# Editing a minibinder against a DUF1127 domain-containing protein

Target, a DUF1127 domain-containing protein from Hyphomicrobiales: MRDYALHRAEASEATGSLALLWTVIRNWRARRAVARLDALDDFLLHDIGVTRTEVRWAAGLPLTVNAALELEEQATRRRRRGQ

Starting minibinder, 76 residues: MEHRRSRRSLRISVRRVRLTLVRIAEEIGLGDSKELIERVIRALQNGNPEAAIAYLAEYNDFLAIAFRLLVRKLLE

The two are predicted to dock like this:
């Protein structure tokens, strides 16, 4: 019980740092999952509405962004342009 | 009452979503995913794709991302 009280007190001063860490972890998980989409064949990529080029582009994005959201937005923008 | 265009699109999309999720699950070697896929489809039929994404994310981040991409495409 005592261990968790100490961790909470320390976290109150590091709230901004913990939020940054959590964001980086979330973005890293998203980028890792996007990179795994490259393992799907071309027919499956087409079915889910992305191109292999878009997947590889998103898999290289920095951890400051959510690569899954960026991929989704790029694919939507492409489809709206009729491409 | 009359069918709305979005409801008809969701019904058509539900069959495609089920098929695509099954193919992806087979590709990545997920075993028995039938109950998961049915929960996802039920959430989608109820107009709650966010709940479907949440269900998938608890089991597999990859499948959740693939589903989100698919639903976004089909709702256009």
């Amino acid at each position: 019980m005592r261990d968790y009280a100490l961790h909470r007190a320390e976290a109150s001063e590091a709230t901004g740092s913990l939020a940054l860490l959590w964001t980086v972890i979330r973005n890293w998980r998203a980028r890792r999952a996007v990179a795994r989409l490259d393992a799907l064949d071309d027919f499956l990529l087409h079915d889910i509405g992305v191109t292999r080029t878009e997947v590889r582009w998103a898999a290289g994005l920095p951890l400051t962004v959510n690569a899954a959201l960026e991929l989704e937005e790029q694919a939507t923008r492409r489809r709206r342009r009729g491409q | 009452m009359e069918h709305r265009r979005s409801r008809r699109s969701l019904r058509i999309s539900v069959r495609r979503v089920r098929l695509t999720l099954v193919r992806i699950a087979e590709e990545i070697g997920l075993g028995d995913s039938k109950e998961l896929i049915e929960r996802v489809i039920r959430a989608l039929q109820n107009g709650n794709p966010e709940a479907a994404i949440a269900y998938l994310a608890e089991y597999n981040d990859f499948l959740a991302i693939a589903f989100r991409l698919l639903v976004r495409k089909l709702l256009e």

The site is largely helical. Target L37, L40, L44, I48 and V50 form a hydrophobic patch, bordered by charged residues such as R29, D47, E72 and R79. Binder helix 1 lies against target L40 and L44, while helix 4 spans the patch and forms salt bridges around it.

All structures and outcomes here are computed rather than measured. Each step edits the working design, the best sequence so far.

## R23E and L70N

These edits are predicted to destabilize the complex greatly. Binder R23 rests against target L44, and binder L70 against target I48. The variant has no reliable pose, so its contacts are unknown, but a carboxylate and an amide plausibly make poor partners for these nonpolar residues. Neither edit is kept.

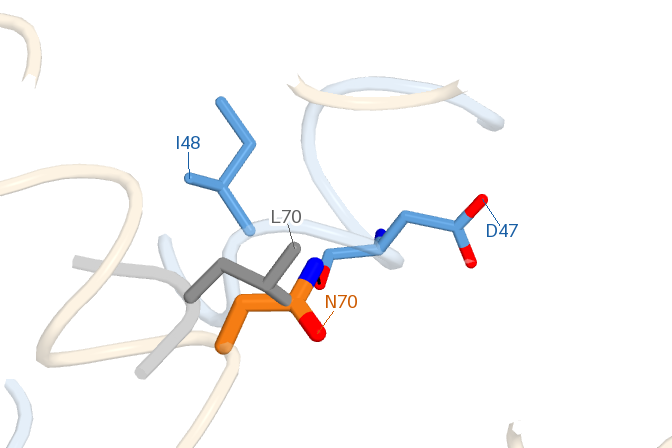
Binder L70N near target D47 and I48, with the old side chain gray, the new one orange and target residues blue. The close-ups each come from a single predicted structure, whose polar contacts are dashed; only those that persist from model to model count as bonds in the text.

## I28Q

The sequence containing I28Q is predicted to bind with about unchanged tightness. In helix 1, binder I28 has no lasting target contact, and glutamine only grazes target R36, A39 and L40, so little seems gained or lost. The working design keeps I28.

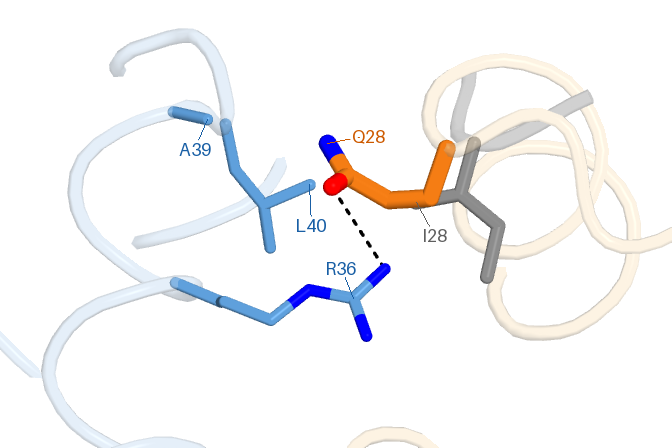
Binder I28Q beside target R36, A39 and L40.

## R23F and D61A

Predicted affinity after these edits is sharply reduced. Binder F23 lies against target L44 as arginine does, but alanine at binder position 61, in helix 4, gives up the salt bridge to target R29. That loss is a plausible cause, although the phenylalanine may contribute. Both edits are dropped.

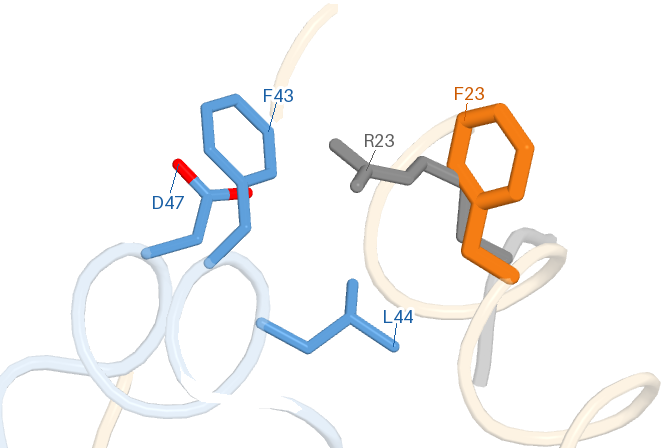
Binder R23F beside target F43, L44 and D47.

## T20S, R23L, I24N and R68Y

With these edits, the design becomes a much weaker binder in prediction, and cannot be placed confidently on the target. In the working design, binder T20, R23 and I24 gather around target L44, and binder R68 pairs with target E72. Making position 24 polar and removing the charge at 68 could both hurt, but neither is isolated. None is kept.

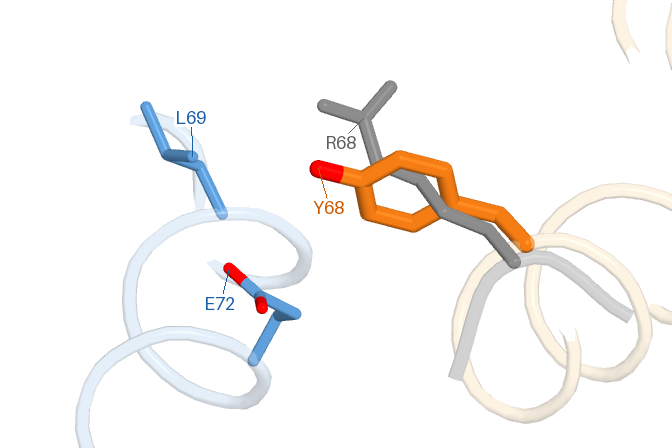
Binder R68Y near target L69 and E72.

## L69W and L70Y

This variant is predicted to engage the target far less strongly than the working design. Binder L69 nestles among target I48, V50, L71 and E72, and binder L70 also meets I48. No dependable pose emerges with the aromatics, which may together be too bulky for this surface. Both leucines stay.

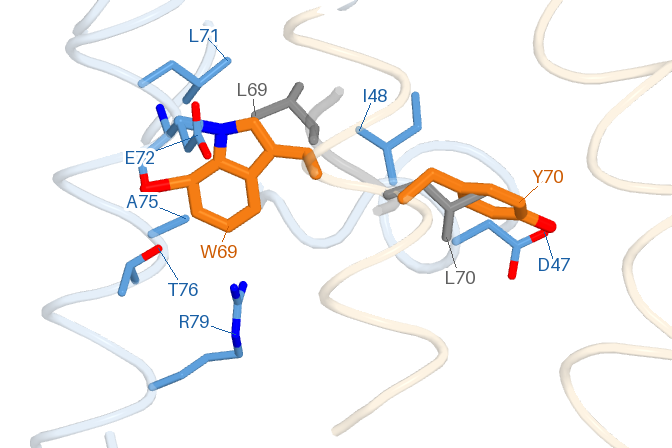
Binder L69W and L70Y with target I48, L71, E72 and nearby residues.

## R23F, R68K, K73R and E76D

Predicted binding by this variant trails that of the working design. Binder F23 still meets target L44, and binder K68 still pairs with target E72. Binder R73 keeps the hydrogen bond to the backbone of target D47 but loses that to H46. Binder D76 pairs with target R80 as well as R79, and binder T20 settles against target D47. These mixed changes do not clearly explain the decline, and the edits are dropped.

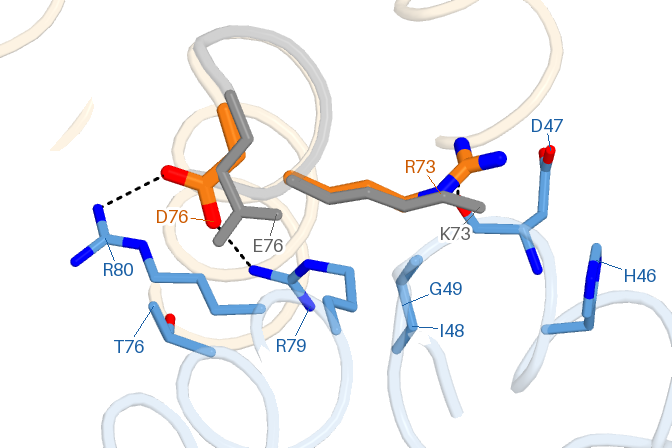
Binder K73R and E76D with target H46, D47, G49, R79 and R80.

## E27S and I65L

This pair is predicted to stabilize the complex. Binder I65 touches target A68, whereas leucine, branching farther from the backbone, also reaches A33, V34 and L37. Serine at binder position 27 gives up most packing against target L40 but removes a negative charge near target D41. Binder R72 also gains a hydrogen bond to target T76. Fuller packing and less repulsion may both help, and both edits enter the working design.

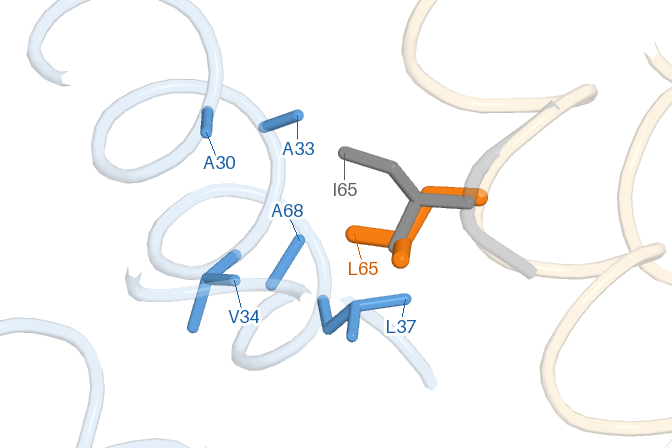
Binder I65L among target A30, A33, V34, L37 and A68.

## F62H, L65M, L69F and R72I

The sequence containing these edits is predicted to bind much more loosely. Binder M65 and F69 retain their predecessors' partners, with F69 adding target L37. The more polar binder H62 trades target L40 for A33, and binder I72 loses arginine's polar links to target E72, E73 and T76. Binder D61 also parts from target R29. No single edit can be blamed, and none is kept.

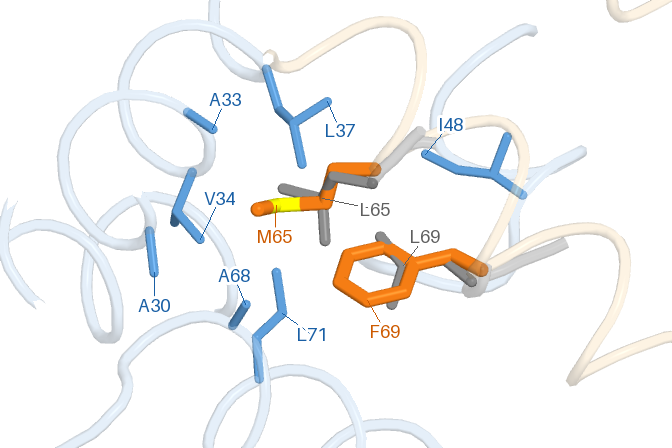
Binder L69F and L65M with target A33, V34, L37, I48, A68 and L71.

## R72N

Predicted affinity after R72N is about unchanged. Asparagine still touches target E72 but lacks arginine's salt bridges to target E72 and E73 and its hydrogen bond to T76. Binder K73 also loses its bond to the backbone of target D47. These links may be worth little, or removing a positive charge near target R80 may compensate. The working design keeps R72.

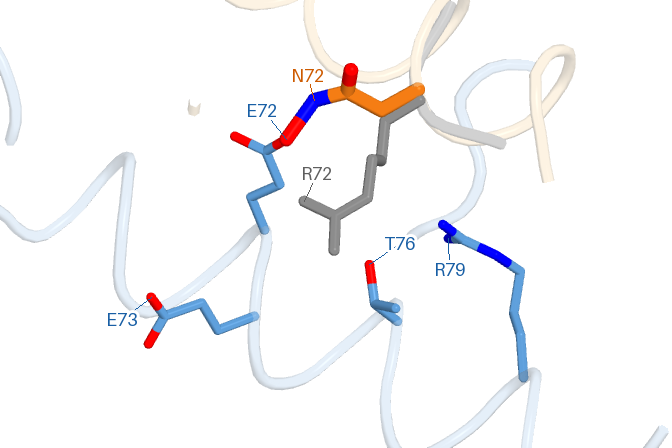
Binder R72N beside target E72, E73, T76 and R79.

## T20L, I24R, L69N and R72S

Once these edits are introduced, the design is predicted to be a far weaker binder. It has no trustworthy pose. Binder I24 normally covers target L40 and L44, and binder L69 covers target I48 and V50, so charged or polar replacements probably suit the patch poorly. The roles of T20L and R72S cannot be separated out. The working design stands.

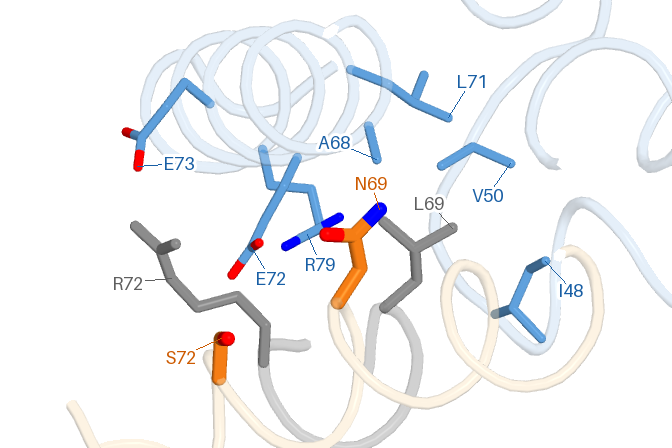
Binder L69N and R72S, laid onto the earlier design's pose, near target I48, V50, L71, E72 and E73.

## L70A and E76Q

This variant is predicted to engage the target less strongly than the working design. Binder A70 still touches target I48, with less nonpolar surface to offer than leucine. At the binder's C-terminus, Q76 replaces the salt bridge to target R79 with a hydrogen bond, and binder K73 loses its bond to the backbone of target D47. Either edit could account for the drop, and neither is kept.

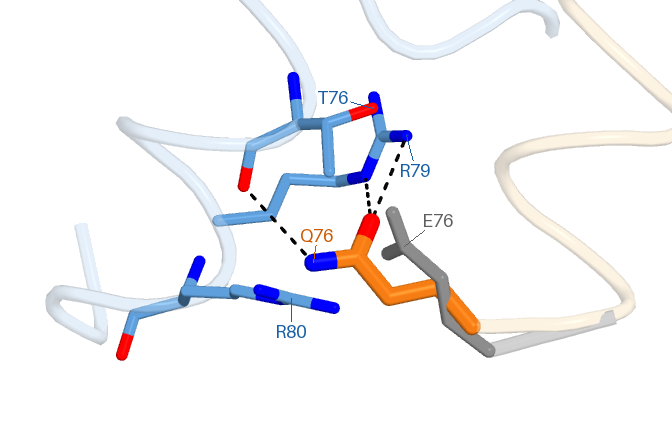
Binder E76Q beside target T76, R79 and R80.

## I24Y

Predicted binding by the I24Y variant falls far behind that of the working design. Isoleucine contacts target L40 and L44, while tyrosine keeps only L40. Elsewhere, binder T20 and D61 gain polar links to target D47 and R32, respectively, and binder R72 loses its hydrogen bond to target T76. The large ring probably fits poorly against the leucines and shifts the interface. I24 stays.

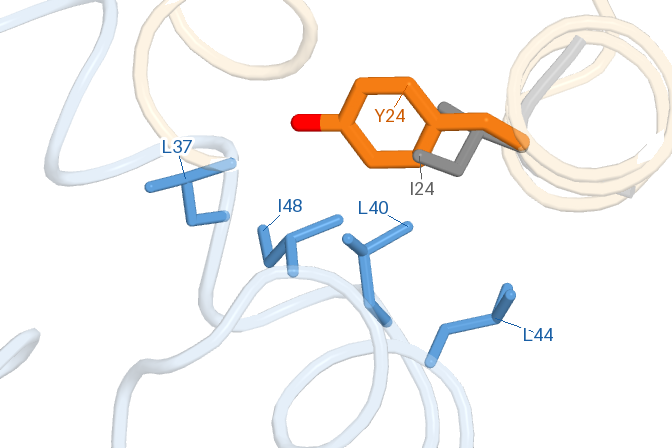
Binder I24Y among target L37, L40, L44 and I48.

## R16Y, A66W, R72E and E76G

These edits are predicted to destabilize the complex severely. Binder Y16 gains a hydrogen bond to target D47, and binder W66 leans on target I48. However, glutamate at binder position 72 faces the like charge of target E72, and binder G76 loses the links to target T76 and R79. Poorer charge matching is a reasonable explanation, though the added bulk may matter too. All are dropped.

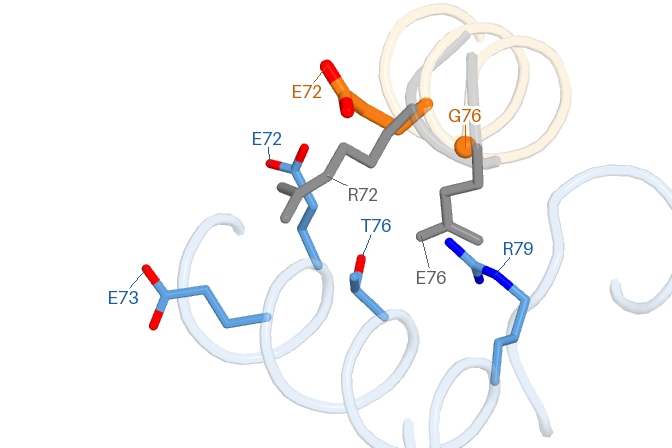
Binder R72E and E76G with target E72, E73, T76 and R79.

## R23K and I24V

The sequence containing this pair is predicted to bind about as tightly as before. Both binder residues still meet target L44, although the shorter valine no longer reaches L40, and binder L69 loses contact with target I48. Keeping a long basic side chain beside a branched aliphatic one appears tolerable. The working design retains R23 and I24.

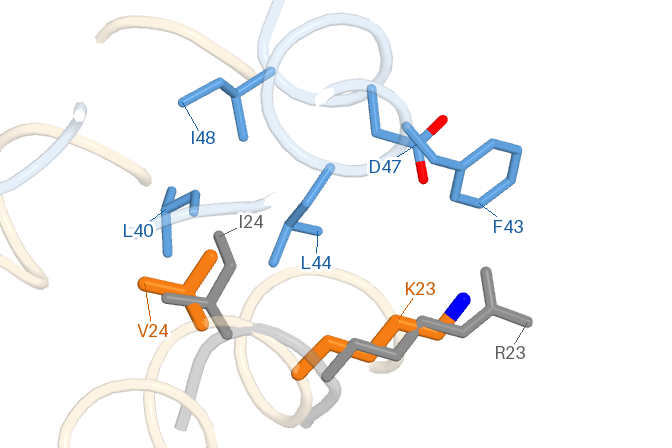
Binder I24V and R23K with target L40, F43, L44, D47 and I48.

## F62M

Predicted affinity after F62M is improved. Methionine lies against target R36, L37 and L40, just as phenylalanine does. Nearby, binder D61 switches its salt bridge from target R29 to R32, and binder A66 closes onto target I48. A flexible hydrophobic side chain may let helix 4 seat better than a rigid ring does. F62M is carried forward.

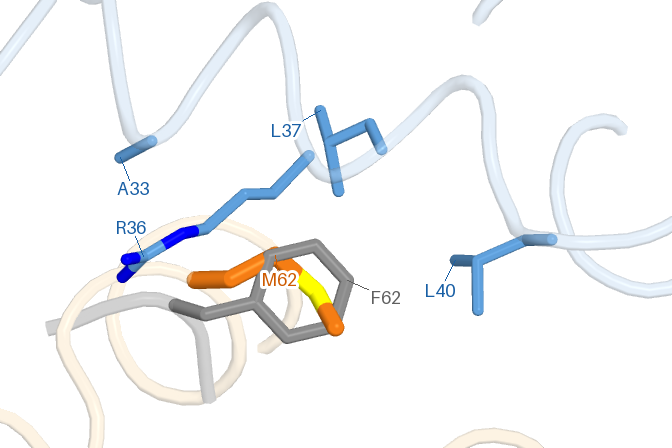
Binder F62M beside target A33, R36, L37 and L40.

## V14I, I28Q, Q45A and A52G

With these edits, the design becomes a tighter binder in prediction. Binder Q28 rests against target L40, which isoleucine only brushes. Binder D61 gains contact with target A33, and binder K73 leaves target G49. Binder positions 14, 45 and 52, in helices 1, 2 and 3, have no persistent target contact before or after. I28Q alone is neutral in the starting design, so the gain may depend on earlier edits or on indirect effects of its companions. All four join the working design.

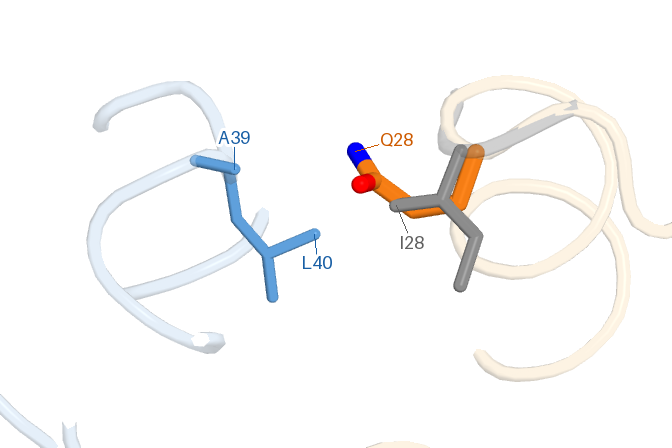
Binder I28Q beside target A39 and L40.

## L19R

The L19R variant is predicted to engage the target about as strongly as the working design. Neither side chain at this helix 1 position makes lasting target contact, which probably explains the tolerance. Binder R72 picks up a hydrogen bond to target T76 without evident benefit. L19 stays.

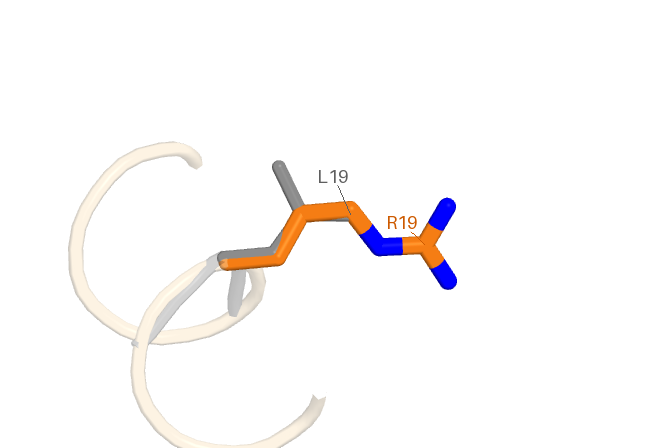
Binder L19R, with no target residue close enough to draw.

## T20H and Q28V

Predicted binding by this variant trails far behind that of the working design. Binder T20 only skims target L44, D47 and I48, whereas histidine presses against D47 and hydrogen bonds to it. Binder V28 loses most contact with target L40, and binder K73 regains target G49. Crowding by histidine or the lost packing could be responsible, but the contacts do not settle it. Neither edit is kept.

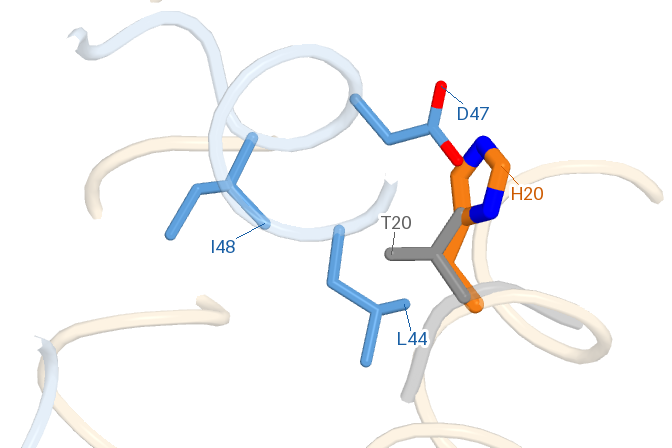
Binder T20H beside target L44, D47 and I48.

## The resulting design

The best design overall carries V14I, E27S, I28Q, Q45A, A52G, F62M and I65L. It is predicted to bind far better than the start, with a confidently modelled interface.

Final sequence: MEHRRSRRSLRISIRRVRLTLVRIAESQGLGDSKELIERVIRALANGNPEAGIAYLAEYNDMLALAFRLLVRKLLE

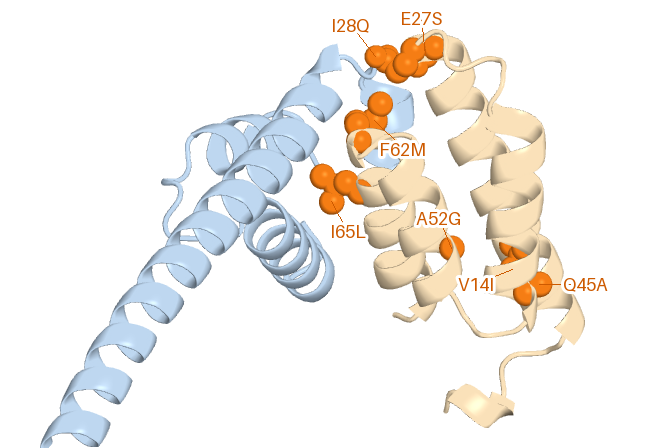
The whole final complex, with the target pale blue, the binder pale orange and side chains that differ from the start as orange spheres.

## What this target wants from a binder

The predictions favor medium-sized, nonaromatic hydrophobic side chains over the patch. On binder helix 4, M62 meets target R36 and L37, L65 fits among target A33, V34, L37 and A68, and L69 and L70 cover target I48. On binder helix 1, I24 covers target L40 and L44, supported by binder R23 and Q28. Lysine at 23 with valine at 24 is tolerated.

Around the patch, they favor matching charges: binder D61 by target R32 and R36, binder R68 by target E72, binder E76 by target R79, and a neutral residue at binder position 27, near target D41. Binder K73 bonds to the backbone of target H46 and D47. These preferences come from combined edits and are less certain. Binder position 72 accepts asparagine as well as arginine.

The predictions argue against tyrosine at binder position 24 and, more tentatively, against polar residues at 24, 62, 69 or 70, aromatics at 20, 23, 69 or 70, and removing the acids at 61 or 76. A new hydrogen bond to target D47 is no reason by itself to expect tighter binding.